Designing a Minibinder for a Putative Restriction Endonuclease Domain

The target is a putative restriction endonuclease domain-containing protein from Actinocatenispora sera, and the sequence used here may represent one domain of it.

Target sequence: MTAQPVPVDNDELLRFIAEAPHDGHRYEIDNGELIVTPPASGRHQNFGSSLYDLVRPALPNGWALRYEFGLSIGGRQAVPDLVVFDHEPPDTDELYPLIRPRLVVEIESISTRRRDRVSKPEWYARGGADAYWRIEADETVHVHTDPTSEGLWNEVRVIRPGSELAIEKPFPIVLRSPIR

The binder is a miniprotein of 71 residues.

Starting design: LADETVRVPLDLLREMLRIFLEATGDRRAAFRLAYEMILDAIGSEEARSQDDFLRVLRRKLREFARRWYAR

The site on the target includes a helix bearing Leu13, Phe16 and Glu19, a strand running from Glu33 to Thr37, the nearby loops, and a helical patch around Ser111. The binder pairs a short strand with the target's strand and sets two helices against the neighbouring surface. All structures and binding outcomes below come from computation, and none has been measured. Each mutant is made from the best design so far and compared with it, and every change is to the binder.

1. Arg14Gly alters the binder's first helix, where the arginine lies against the target's Val8 and Leu13 and hydrogen bonds to its Asn10 and Val8 backbone. The mutant scores level with the starting design and is set aside. Glycine only grazes the target's Val6 and Val8, and the binder's Leu13 and Leu17 lose some packing. Binder Leu10 gains a contact with target Ile29, which may partly compensate.

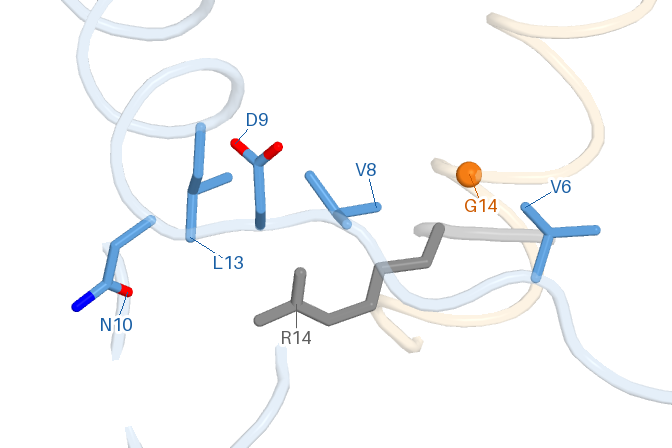
Arg14Gly is shown with the old residue in gray, the new one in orange and the target's residues, including Val8, Asn10 and Leu13, in blue. These views use one predicted model apiece and draw its polar contacts as dashes; only those that persist from model to model count as bonds in the text.

2. Glu4Gln removes a charge from the loop before the binder's strand, where the glutamate brushes the target's Val36, Pro38 and Ser111. Predicted binding is essentially unchanged. Glutamine stays just as loosely associated with those residues, so the charge probably contributes little here.

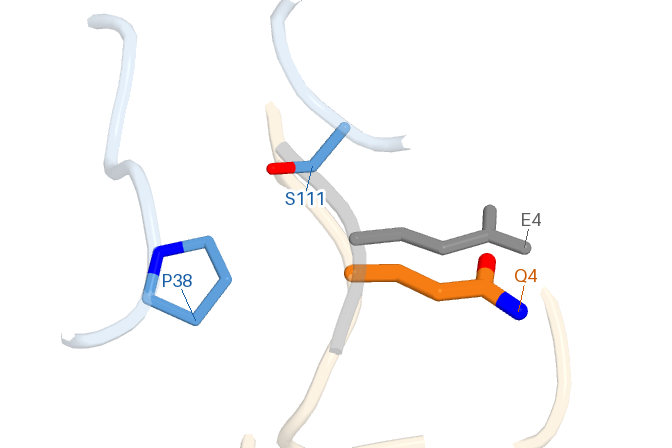
Glu4Gln is shown with the target's Pro38 and Ser111.

3. Tyr35Phe takes the hydroxyl from a ring on the binder's second helix. The tyrosine packs against the target's Phe16, Ala20, Pro21 and Tyr27 and hydrogen bonds to the Phe16 backbone. The mutant scores neither above nor below the starting design. Phenylalanine gives up the hydrogen bond but keeps the packing and adds target Glu19, suggesting that the hydroxyl is dispensable while the ring is in place.

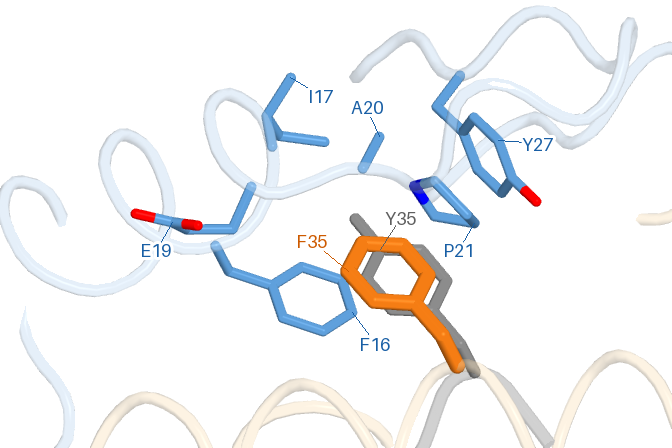
Tyr35Phe is shown among the target's Phe16, Glu19, Ala20, Pro21 and Tyr27.

4. Asp3Asn neutralizes a binder loop residue that makes only glancing contact with the target's Pro38 and Ser111. No clear effect on binding is predicted. Asparagine has nearly the same shape and remains at the fringe of the site, where it probably has little to gain or lose.

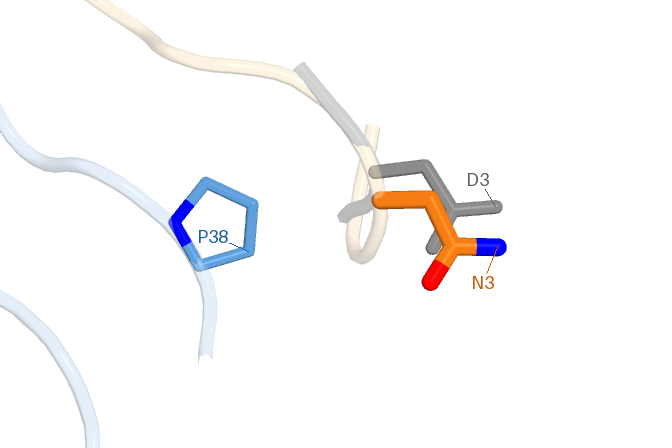
Asp3Asn is shown beside the target's Pro38.

5. Arg18Phe puts an aromatic ring on the binder's first helix, replacing an arginine that skims the target's Val6 and Val8. The score holds steady. Although phenylalanine is chemically suited to valines, it makes no closer contact with them. Elsewhere, binder Thr5 gains packing and a hydrogen bond with target Ser111, with no evident benefit.

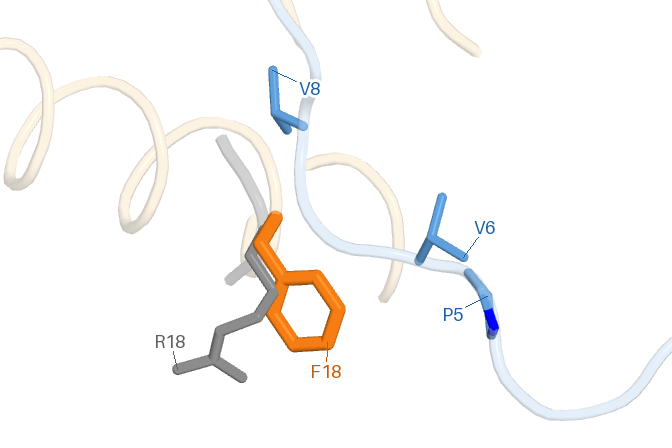
Arg18Phe is shown near the target's Pro5, Val6 and Val8.

6. Arg27Lys keeps a positive charge on the binder's second helix. The arginine forms a salt bridge with target Glu19 while resting against the like-charged target Arg15. This mutant scores about the same as the starting design. Lysine pairs with target Glu12 instead and is still close to Arg15, so one salt bridge appears to substitute for another.

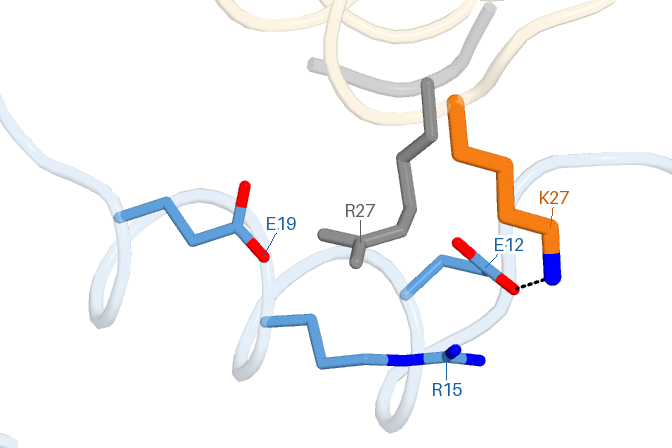
Arg27Lys is shown with the target's Glu12, Arg15 and Glu19.

7. Phe31Asp replaces a ring on the binder's second helix with a short acid. The phenylalanine lies across the target's Arg15, Phe16 and Glu19. The change is predicted neither to boost nor to diminish binding. Aspartate still touches Phe16 and Glu19, and binder Tyr35 now reaches Glu19 too. An acid seems a poor partner for these residues, and the contacts do not fully explain the tolerance.

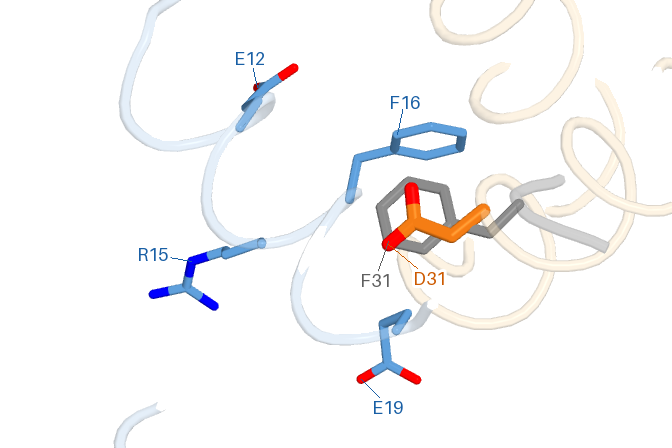
Phe31Asp is shown with the target's Glu12, Arg15, Phe16 and Glu19.

8. Arg28His shortens a side chain on the binder's second helix that only just reaches target Glu19. The result is a near tie with the starting design. Histidine packs against Glu19 and hydrogen bonds to it, but a polar contact that must compete with water may bring little net gain.

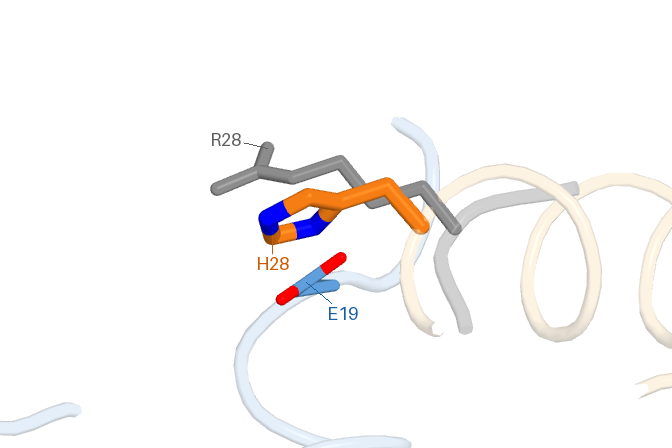
Arg28His is shown beside the target's Glu19.

9. Asp3Ser returns to the binder loop, where the aspartate lightly touches the target's Pro38 and Ser111. Computed binding stays where it was. Serine is just as peripheral, and binder Thr5 again draws closer to target Ser111. Neither the size nor the charge of aspartate seems necessary.

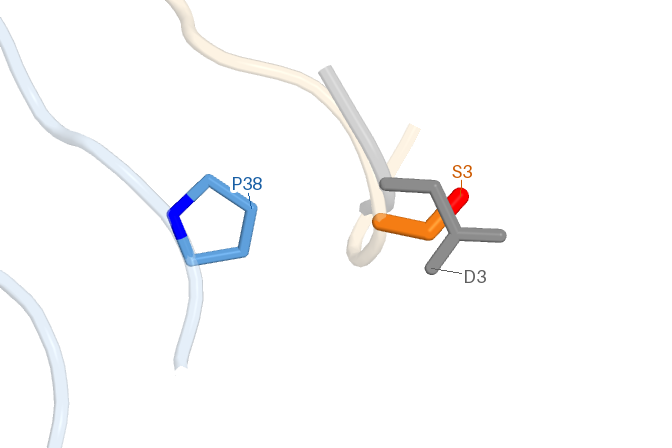
Asp3Ser is shown beside the target's Pro38.

10. Leu39Phe enlarges a hydrophobic residue on the binder's second helix that rests on target His25. The mutant scores on a par with the starting design. The ring keeps that contact and extends to the target's Tyr27 and Val36. There appears to be room for a larger side chain, though filling it brings no predicted advantage.

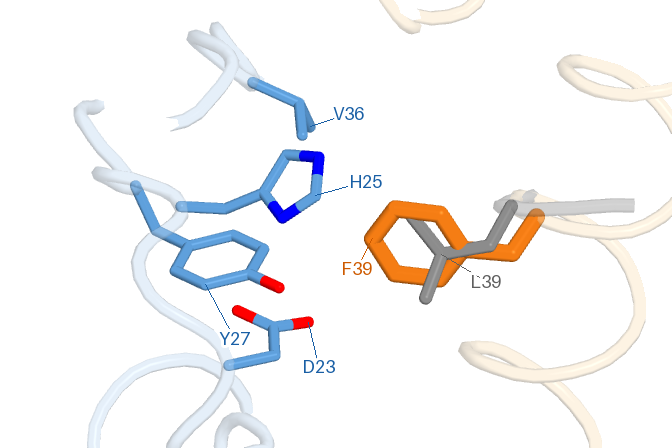
Leu39Phe is shown with the target's Asp23, His25, Tyr27 and Val36.

11. Asp3Leu makes the binder's loop more hydrophobic where the aspartate grazes the target's Pro38 and Ser111. Predicted binding hardly moves. Leucine finds no firmer contact than asparagine or serine did, which suggests that this position lies too far out for its chemistry to matter. The starting design is still the best design so far.

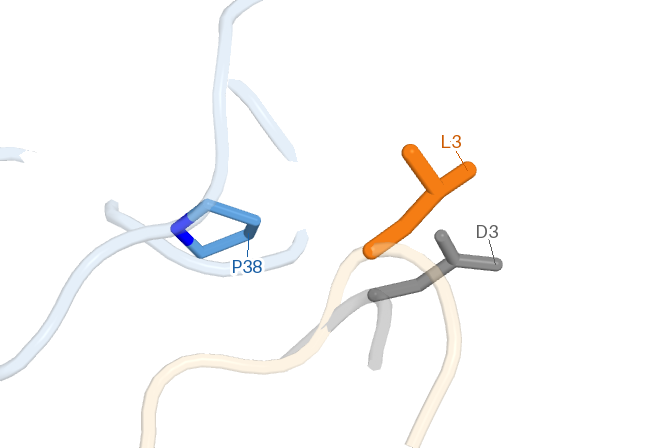
Asp3Leu is shown beside the target's Pro38.

12. Leu10Pro falls at the start of the binder's first helix. The leucine packs against the target's Leu13, Gly32 and Glu33, and its backbone hydrogen bonds to that of Gly32. The change is predicted to boost binding, and this mutant becomes the best design so far. Proline keeps the packing on Gly32 and Glu33 but loses Leu13 and, having no amide hydrogen, the backbone bond. Binder Thr5 gains a hydrogen bond to target Ser111, although that also appeared in mutants with no benefit. The contacts alone do not explain the gain. Proline often suits the first turn of a helix, and it may stiffen the junction with the strand in a shape that fits the target.

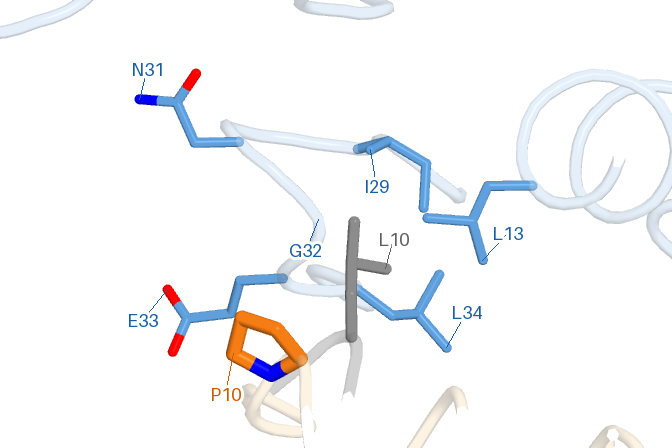
Leu10Pro is shown with the target's Leu13, Ile29, Gly32, Glu33 and Leu34.

13. Arg28Gln is made in the design carrying Pro10, where the binder's arginine now packs against target Glu19 and forms a salt bridge with it. The mutant scores level with that design and is not kept. Glutamine retains only a faint contact with Glu19. As with histidine earlier, the result suggests that little depends on how position 28 engages this glutamate.

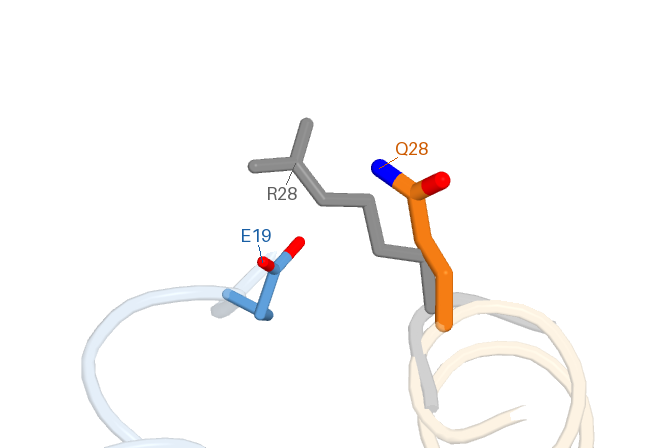
Arg28Gln is shown beside the target's Glu19.

14. Glu4Asn shortens and neutralizes the binder loop residue that skirts the target's Val36 and Pro38. No appreciable difference in binding is predicted. Asparagine brushes both, along with target Ser111, and like glutamine it seems too loosely engaged to have an effect.

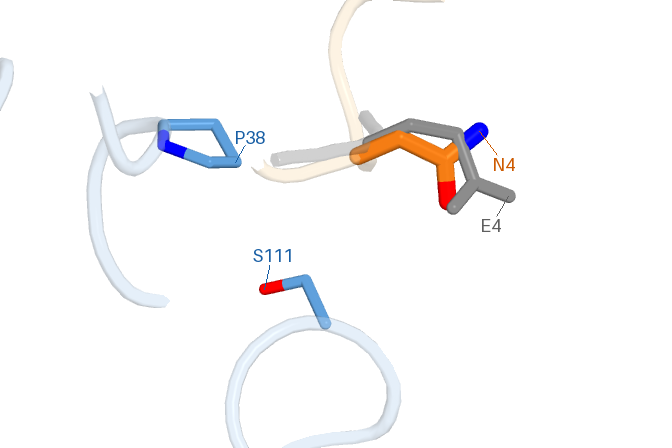
Glu4Asn is shown with the target's Pro38 and Ser111.

15. Arg7Lys changes the binder's strand, where the arginine lies over the target's Glu33 and Ile35 and makes a salt bridge with Glu33. The mutant scores above the best design so far and takes its place, so Lys7 is carried forward with Pro10. Lysine still packs against Glu33, but it loses the salt bridge and the Ile35 contact and comes near the like-charged target Arg114. These contacts do not account for the improvement. One possibility is that the slimmer side chain is easier to accommodate over the paired strands.

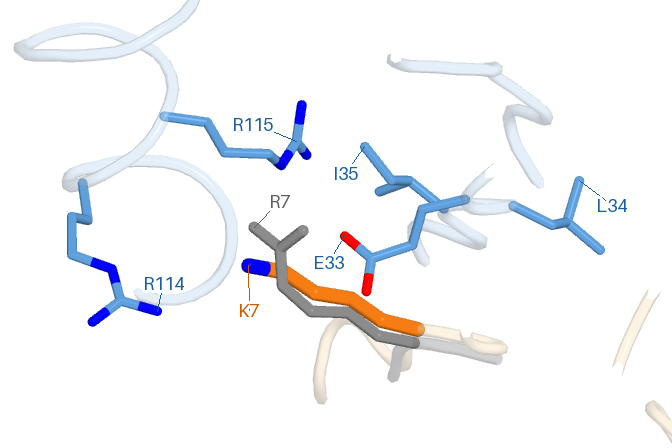
Arg7Lys is shown with the target's Glu33, Leu34, Ile35, Arg114 and Arg115.

16. Phe31Ser removes the binder ring that, in the best design so far, covers the target's Glu12, Arg15, Phe16 and Glu19. The score is much the same, and the change is not adopted. Serine touches Phe16 and Glu19 and hydrogen bonds to the latter, while the binder's Leu13 and Arg14 lose some contacts. Together with the aspartate mutant, this implies that position 31 does not require an aromatic ring.

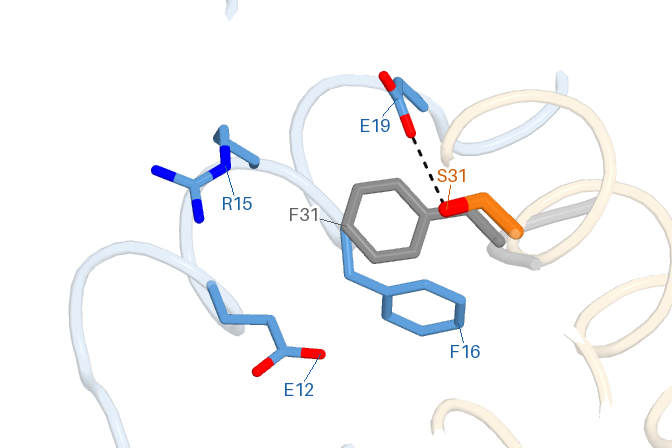
Phe31Ser is shown with the target's Glu12, Arg15, Phe16 and Glu19.

17. Arg18Asp reverses a charge on the binder's first helix, where the arginine now rests against target Pro5. Binding is predicted to remain about the same, and the arginine is retained. Aspartate has no lasting contact with the target, and the binder's Thr5, Leu13 and Arg14 also give up some interactions. Since phenylalanine was tolerated too, position 18 probably lies outside the essential part of the interface.

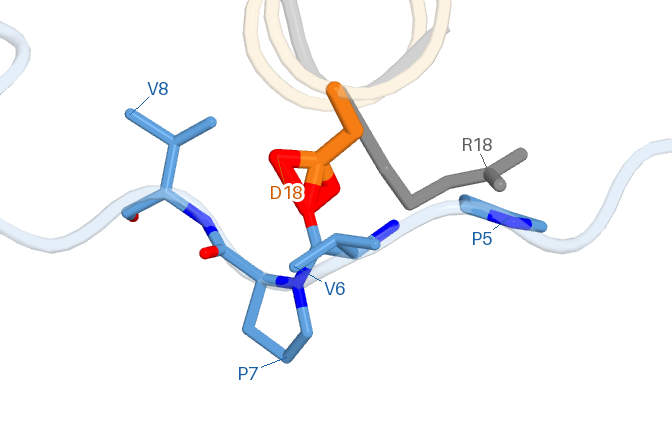
Arg18Asp is shown near the target's Pro5, Val6, Pro7 and Val8.

18. Pro10Glu puts a flexible, acidic residue at the start of the binder's first helix, where the proline sits against the target's Gly32 and Glu33. The change is predicted to diminish binding and is discarded. Glutamate packs only against Gly32. It lacks the backbone restraint of proline, as leucine does, and its charge may also be unwelcome near target Glu33.

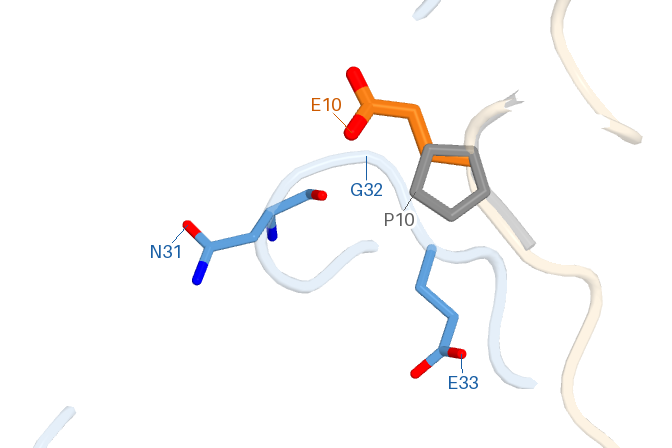
Pro10Glu is shown with the target's Asn31, Gly32 and Glu33.

The best design overall is Arg7Lys/Leu10Pro. It scores far above the starting design, and its interface is predicted with confidence.

Final design: LADETVKVPPDLLREMLRIFLEATGDRRAAFRLAYEMILDAIGSEEARSQDDFLRVLRRKLREFARRWYAR

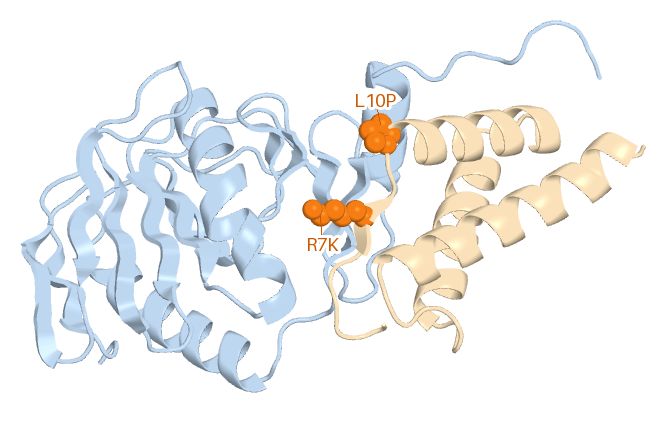
The whole final complex is shown with the target in pale blue, the binder in pale orange and the side chains that differ from the start, Lys7 and Pro10, as orange spheres.

The predictions favor a binder that pairs with the target's strand. Binder Val6 and Val8 make backbone hydrogen bonds and hydrophobic contacts with target Val36 and Leu34, respectively, and binder Thr5 hydrogen bonds to target Thr37 and Ser111. The binder's helices gather nonpolar side chains around target Phe16, namely Leu13, Leu17, Ala34 and Tyr35. Of these positions only 35 is varied, and either tyrosine or phenylalanine serves there. The importance of the others is inferred from the modelled structure.

The clearest predicted preferences lie in and just after the binder's strand. Position 10, against the target's Gly32 and Glu33, favors proline over both leucine and glutamate, and position 7 favors lysine over arginine. Binder positions 3, 4, 14, 18, 27, 28, 31 and 39 accept the single changes tried, including some drastic ones, but gain nothing from them. The predictions therefore favor keeping the strand pairing, the nonpolar cover over target Phe16, Lys7 and Pro10, while avoiding glutamate at position 10. They give little reason to pursue extra contacts around the rim of the site.